The target is the type III secretion chaperone SycN from Solirubrobacterales.

Target sequence: MDSTLTAIVHETLTDLGVPLRRVAPGEWGLAVDCAGWPLHVGVALRGGLLRAQAEVVGPGRVDPSALLHRNRLGSLVRFAHTGEGAVWIHGDLPAVAVQEAEIDRLLGLLVEEAAWARYAAGPAPGSADGGASSPA

Starting minibinder sequence: GFTREEGERLAERVLAAAEEYNLSEEDRARLRELAEEVREAPPERRATYRAHLLWFLNNALDDKGVAFGDVM

Backbone model:
């Protein structure tokens, strides 16, 4: 059950040909080029869901109202921000829907929407402190 | 970027949140492991290990109906 889904997810992510690490059982980290710098995406099988998430840009880079408006257009993925204002994107699939094509679709939407937000924010962060986004 | 001192502070924040929000014993154990990875990370791995810790925390908070944005 979980091992079968874990194998499907692992194979799908491996086939993307990007840096990939298994962080824990049922949890992966990958790095995808997004609007000119890496997007660090976490993928987890947990709570009956496949969950994908990434920190997109630091605080104050994109108007929260624009993020809310953009969420009206998105499928499977949604913007959010932390209390300090860092912008994140996340999306989910029910575990029963997990298969290669659905994982590809989820990740494609996540990266596409993250790119939109990065382009809206302007040039890559000048002090990216060793990561894809500013500290939270 | 993300310094050793910032990693230690983040690890402390995360573990305090795990206690405050009554995360499961299993989740707390995993967060301790990930927090230790952040503390011990060589400079080139700090951003990556920070991301791993924050993703897991967010997933664990979601199980409790706690918004990650209320914690971080």
């Amino acid at each position: 059950m979980d091992s079968t889904l874990t194998a499907i997810v692992h194979e799908t992510l491996t086939d993307l040909g990007v840096p990939l690490r298994r962080v824990a059982p049922g949890e992966w980290g990958l790095a995808v080029d997004c609007a000119g710098w890496p997007l660090h995406v976490g993928v987890a099988l947990r709570g009956g869901l496949l969950r994908a998430q990434a920190e997109v840009v630091g605080p104050g880079r994109v108007d929260p109202s624009a993020l809310l408006h953009r969420n009206r257009l998105g499928s499977l993925v949604r913007f959010a921000h932390t209390g300090e204002g860092a912008v994140w994107i996340h999306g989910d699939l029910p575990a029963v829907a997990v298969q290669e094509a659905e994982i590809d679709r989820l990740l494609g939407l996540l990266v596409e929407e993250a790119a939109w937000a990065r382009y809206a924010a302007g040039p890559a962060p000048g002090s990216a402190d060793g990561g894809a986004s500013s500290p939270a | 970027g993300f310094t050793r001192e910032e990693g230690e502070r983040l690890a402390e924040r995360v573990l305090a949140a795990a206690e405050e929000y009554n995360l499961s014993e299993e989740d707390r154990a995993r967060l301790r492991e990930l927090a230790e990875e952040v503390r011990e990370a060589p400079p080139e791995r700090r951003a990556t290990y920070r991301a791993h810790l924050l993703w897991f925390l967010n997933n664990a908070l979601d199980d409790k109906g706690v918004a990650f944005g209320d914690v971080m």

However plausible, the structures and binding effects described here are computed predictions, not measurements.

## Trial 1: F56H

Variant F56H shows a large predicted gain in affinity over the starting design. On binder helix 3, phenylalanine rests against target E27. Histidine keeps that contact and adds a hydrogen bond, so a polar ring probably suits the carboxylate better than a hydrophobic one. This variant becomes the current lead.

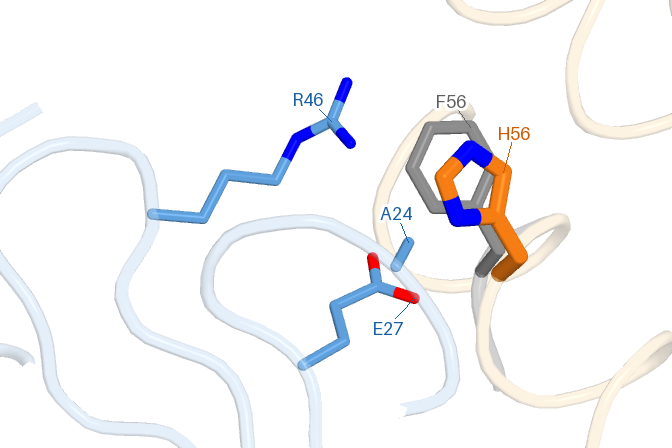
F56H, with the old side chain in gray, the new one in orange and target A24, E27 and R46 in blue. Here and below, any dashes link polar atoms that lie close in one sampled model; some don't hold up in repeat predictions, and the text doesn't count them.

## Trial 2: R50V and H56Y

Carrying R50V and H56Y, the modelled complex appears far less stable than the current lead. Valine gives up the helix 3 salt bridge to target E55. Tyrosine still touches target E27 but hydrogen-bonds to target R46 instead. Either lost bond could matter, and neither change is kept.

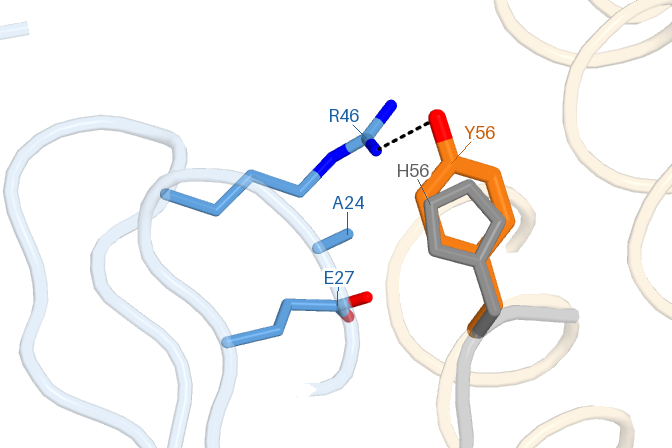
H56Y beside target A24, E27 and R46.

## Trial 3: H52W

The H52W change is predicted to compromise affinity. Both rings lie against target R21 and V23, but tryptophan lacks the hydrogen bond to R21, and binder E37 loses its salt bridge to the same arginine. The larger ring may disturb this polar cluster, and H52 stays.

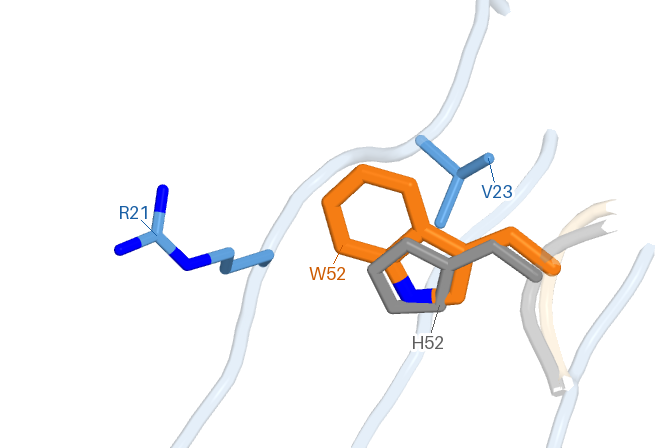
H52W with target R21 and V23.

## Trial 4: R13N

For the binder carrying R13N, predicted association is on par with the current lead. The shorter, neutral side chain drops the salt bridge from helix 1 to target loop residue E84. That pairing may contribute little, or new contacts elsewhere may offset its loss. The lead keeps R13.

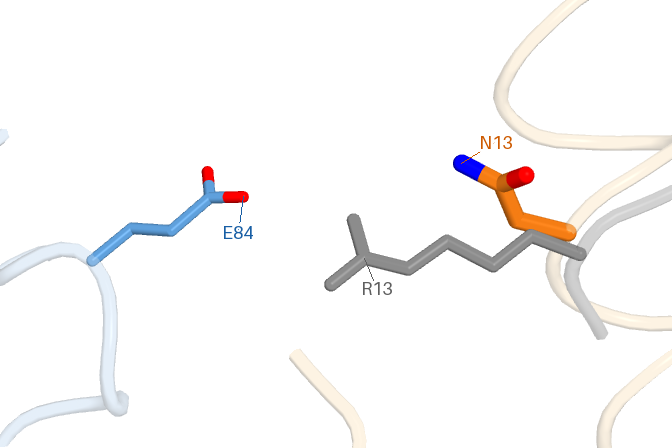
R13N near target E84.

## Trial 5: H56F and D62A

The variant with H56F and D62A shows a computed loss in affinity. Phenylalanine removes the hydrogen bond to target E27, and alanine removes the salt bridge to target R51. Trial 1 points to H56F as a likely cause, while the separate effect of D62A is unknown. Both are set aside.

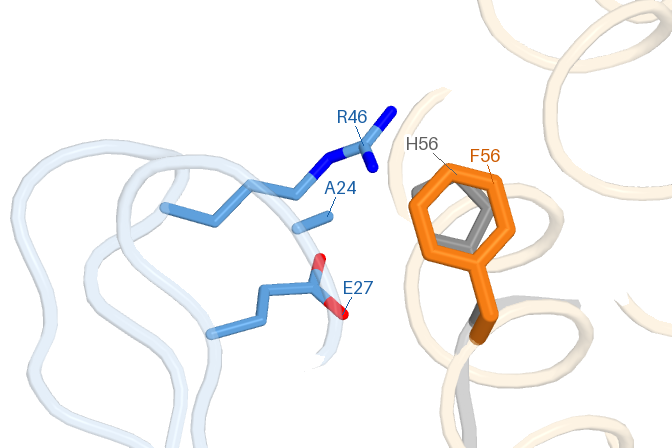
H56F beside target A24, E27 and R46.

## Trial 6: L54A and F68S

With L54A and F68S, the complex is predicted to be less stable than the current lead. Alanine still reaches target W88, but serine in the binder's terminal loop gives up packing against target T82 and W88. Reduced hydrophobic cover may explain the decline, though salt bridges to target E84 and R21 also disappear. Neither change is kept.

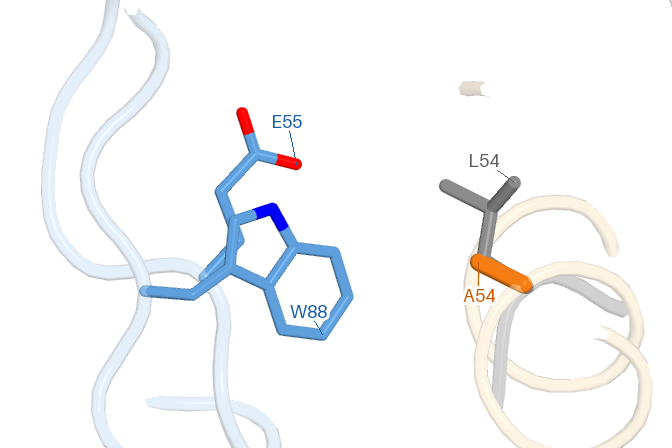
L54A with target E55 and W88.

## Trial 7: E37W

The E37W change weakens modelled affinity. Glutamate on helix 2 pairs with target R21, whereas tryptophan finds no lasting partner, and binder H52 also loses its hydrogen bond to that arginine. As in trial 3, the polar contacts around target R21 seem to matter. E37 stays.

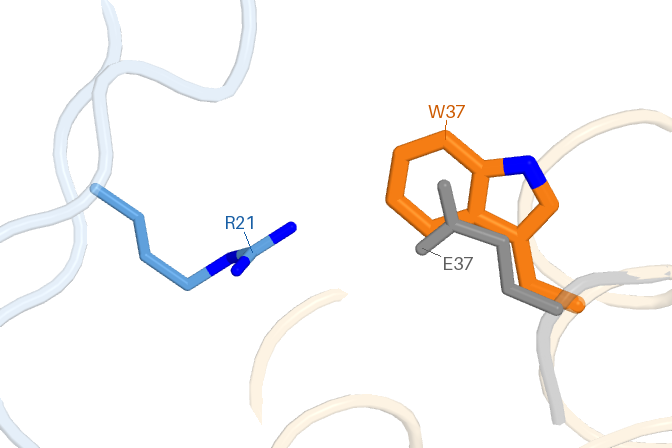
E37W near target R21.

## Trial 8: R30H

With R30H, the binder is expected to associate about as well as the current lead. Arginine on helix 2 touches target A24 and hydrogen-bonds to the backbone of target V23, but sits near the positive target R21. Histidine instead leans on target P25. Relief from repulsion may balance the lost bond, and the lead is unchanged.

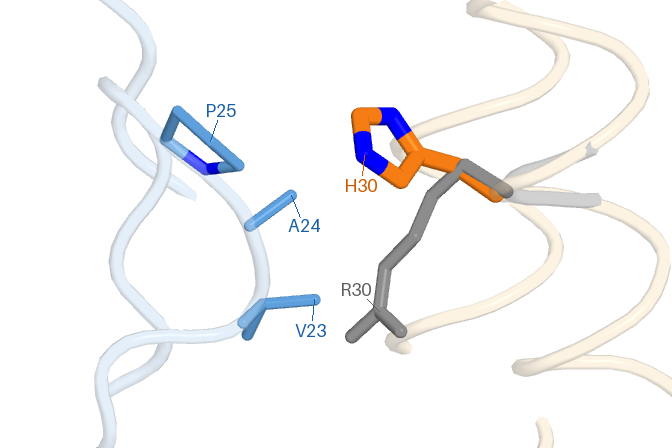
R30H with target V23, A24 and P25.

## Trial 9: W55N

Variant W55N gives a large gain in predicted affinity. Tryptophan on helix 3 spreads across target V23, G29, H40, V41, G42, Q53 and W88. Asparagine keeps the G42 and W88 contacts and the backbone hydrogen bond to Q53, while binder A51 now meets target H40. The bulky ring may have kept the helix from settling onto the target's strands. W55N joins the current lead.

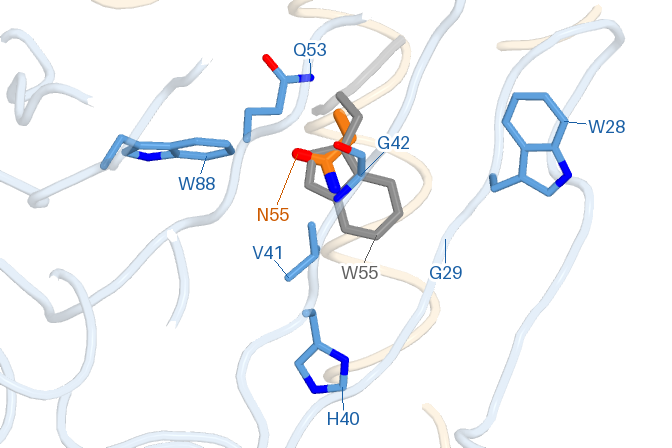
W55N among target G29, H40, G42, Q53 and W88.

## Trial 10: N59F and D62S

Carrying N59F and D62S, the computed complex appears more stable than the current lead. Asparagine touches target R46 and hydrogen-bonds to target Q53. Phenylalanine trades that bond for broad packing over target E27, G42, V43, A44, R46, R51 and Q53. Serine replaces the salt bridge to target R51 with a hydrogen bond, and binder N55 gains hydrogen bonds to target Q53 and the backbone of target H40. Better filling of this surface is a plausible reason, though the two effects are not separated. Both changes are carried forward.

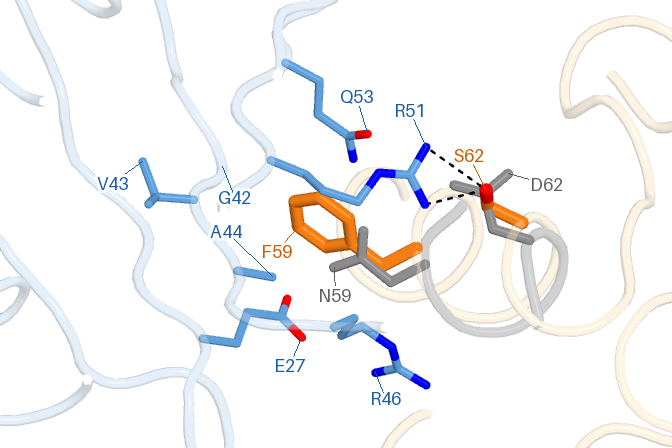
N59F and D62S with target E27, A44, R46, R51 and Q53.

## Trial 11: S62A

The S62A change is predicted to spare affinity. Alanine loses the hydrogen bond to target R51 and only grazes it. The bond therefore seems dispensable, and an unlikely source of the gain in trial 10. The lead retains S62.

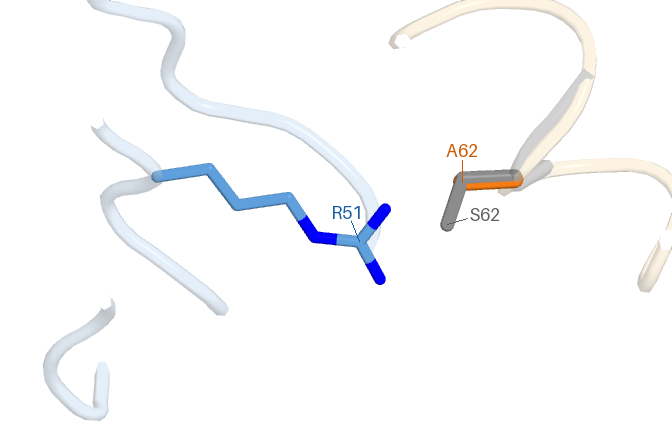
S62A next to target R51.

## Trial 12: F59W

For the binder carrying F59W, modelled association is disfavored relative to the current lead. Tryptophan covers the same target residues and adds a hydrogen bond to target Q53. However, binder N55 loses its bond to target H40 and its packing against target G42 and W88, suggesting that the larger ring unsettles its neighbor one helical turn away. F59 stays.

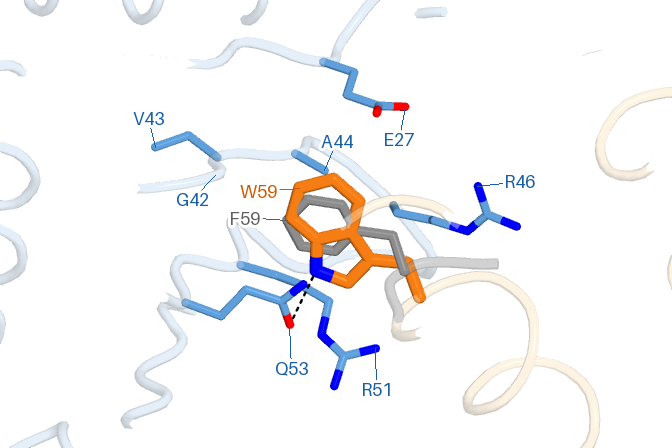
F59W over target G42, V43, A44, R46 and Q53.

## Trial 13: F59N and M72F

The variant with F59N and M72F shows a predicted loss in affinity. Asparagine contacts only target R46 and Q53, and binder N55 loses the hydrogen bonds gained in trial 10. At the binder's C terminus, phenylalanine keeps methionine's contact with target T82 and adds a backbone hydrogen bond to target E84. Losing F59 is the likelier cause, but M72F is not tested alone. Neither change is kept.

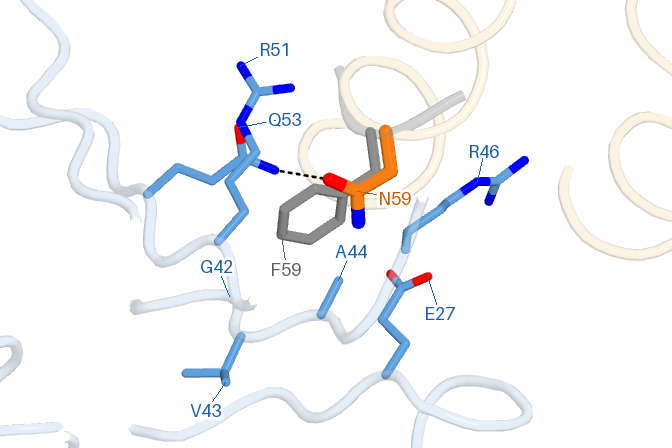
F59N with target G42, V43, A44, R46 and Q53.

## Trial 14: T48Q

With T48Q, the modelled complex appears about as stable as the current lead. Both side chains only brush target H40 from helix 3, so glutamine's extra reach seems to add nothing. The lead keeps T48.

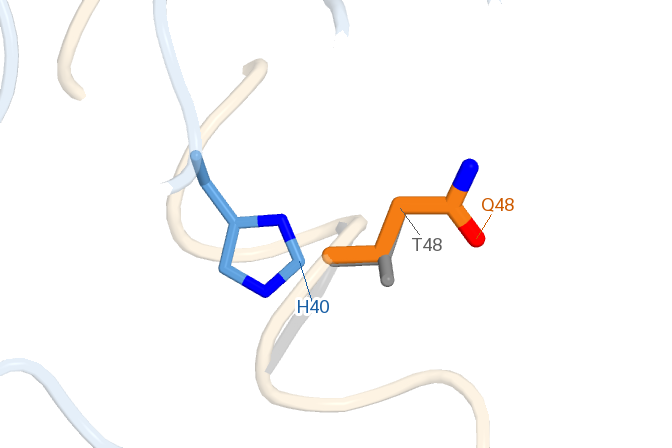
T48Q near target H40.

## Trial 15: G1S

The G1S change leaves computed affinity essentially unchanged. Neither residue holds a lasting contact with the target from the binder's N terminus, which fits the neutral result. G1 stays.

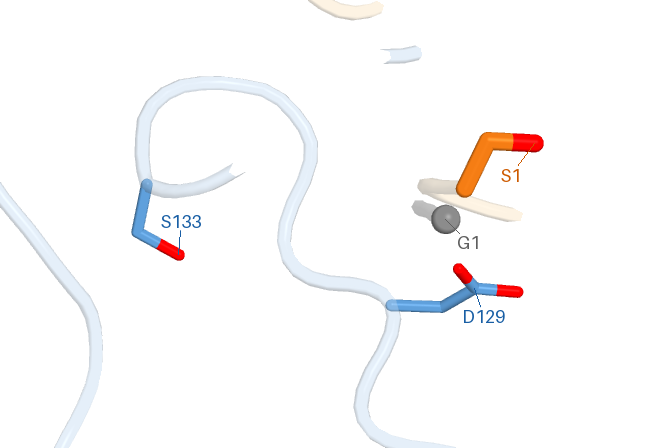
G1S with target D129 and S133.

## Trial 16: N55W

For the binder carrying N55W, predicted association is strongly disfavored relative to the current lead. Tryptophan adds contacts with target G29 and V41 but loses asparagine's hydrogen bonds to target H40 and Q53, leaving only the backbone bond to Q53. This mirrors trial 9 and suggests that a compact polar residue fits better here. N55 stays.

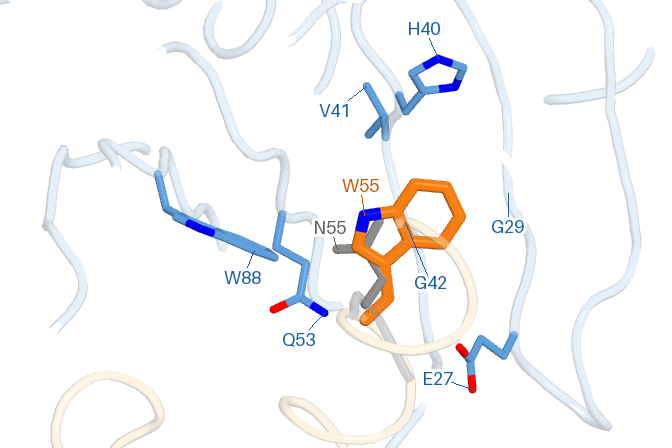
N55W among target G29, H40, V41, G42, Q53 and W88.

## Final design

The best design overall comes from trial 10. It carries W55N, F56H, N59F and D62S, and is predicted to bind far better than the start, with a confidently modelled interface.

Final sequence: GFTREEGERLAERVLAAAEEYNLSEEDRARLRELAEEVREAPPERRATYRAHLLNHLNFALSDKGVAFGDVM

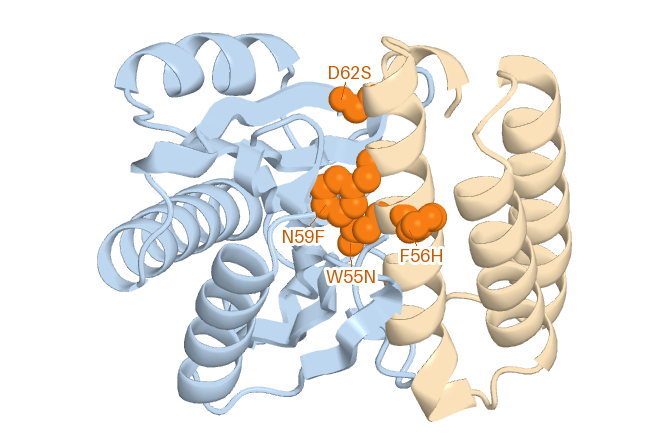
The whole final complex, with the target in pale blue, the binder in pale orange and side chains that differ from the start as orange spheres.

## What the target wants

The predictions favor a binder that lays helix 3 across the target's strands, with side chains matched in size and polarity. They prefer a compact asparagine at binder position 55, bonding to target H40 and Q53, and histidine at 56, bonding to target E27. At 59, phenylalanine appears to suit the surface around target G42, V43 and A44.

They also favor keeping binder E37 and H52 as polar partners for target R21. Binder R50 opposite target E55, and the hydrophobic binder L54 and F68 against target W88, look worth preserving, though that evidence comes from paired changes. Binder positions 1, 13, 30, 48 and 62 tolerate the single substitutions tried.

The main thing to avoid is bulk that displaces polar contacts. Tryptophan lowers predicted affinity at binder positions 37, 52, 55 and 59, even where it touches more of the target.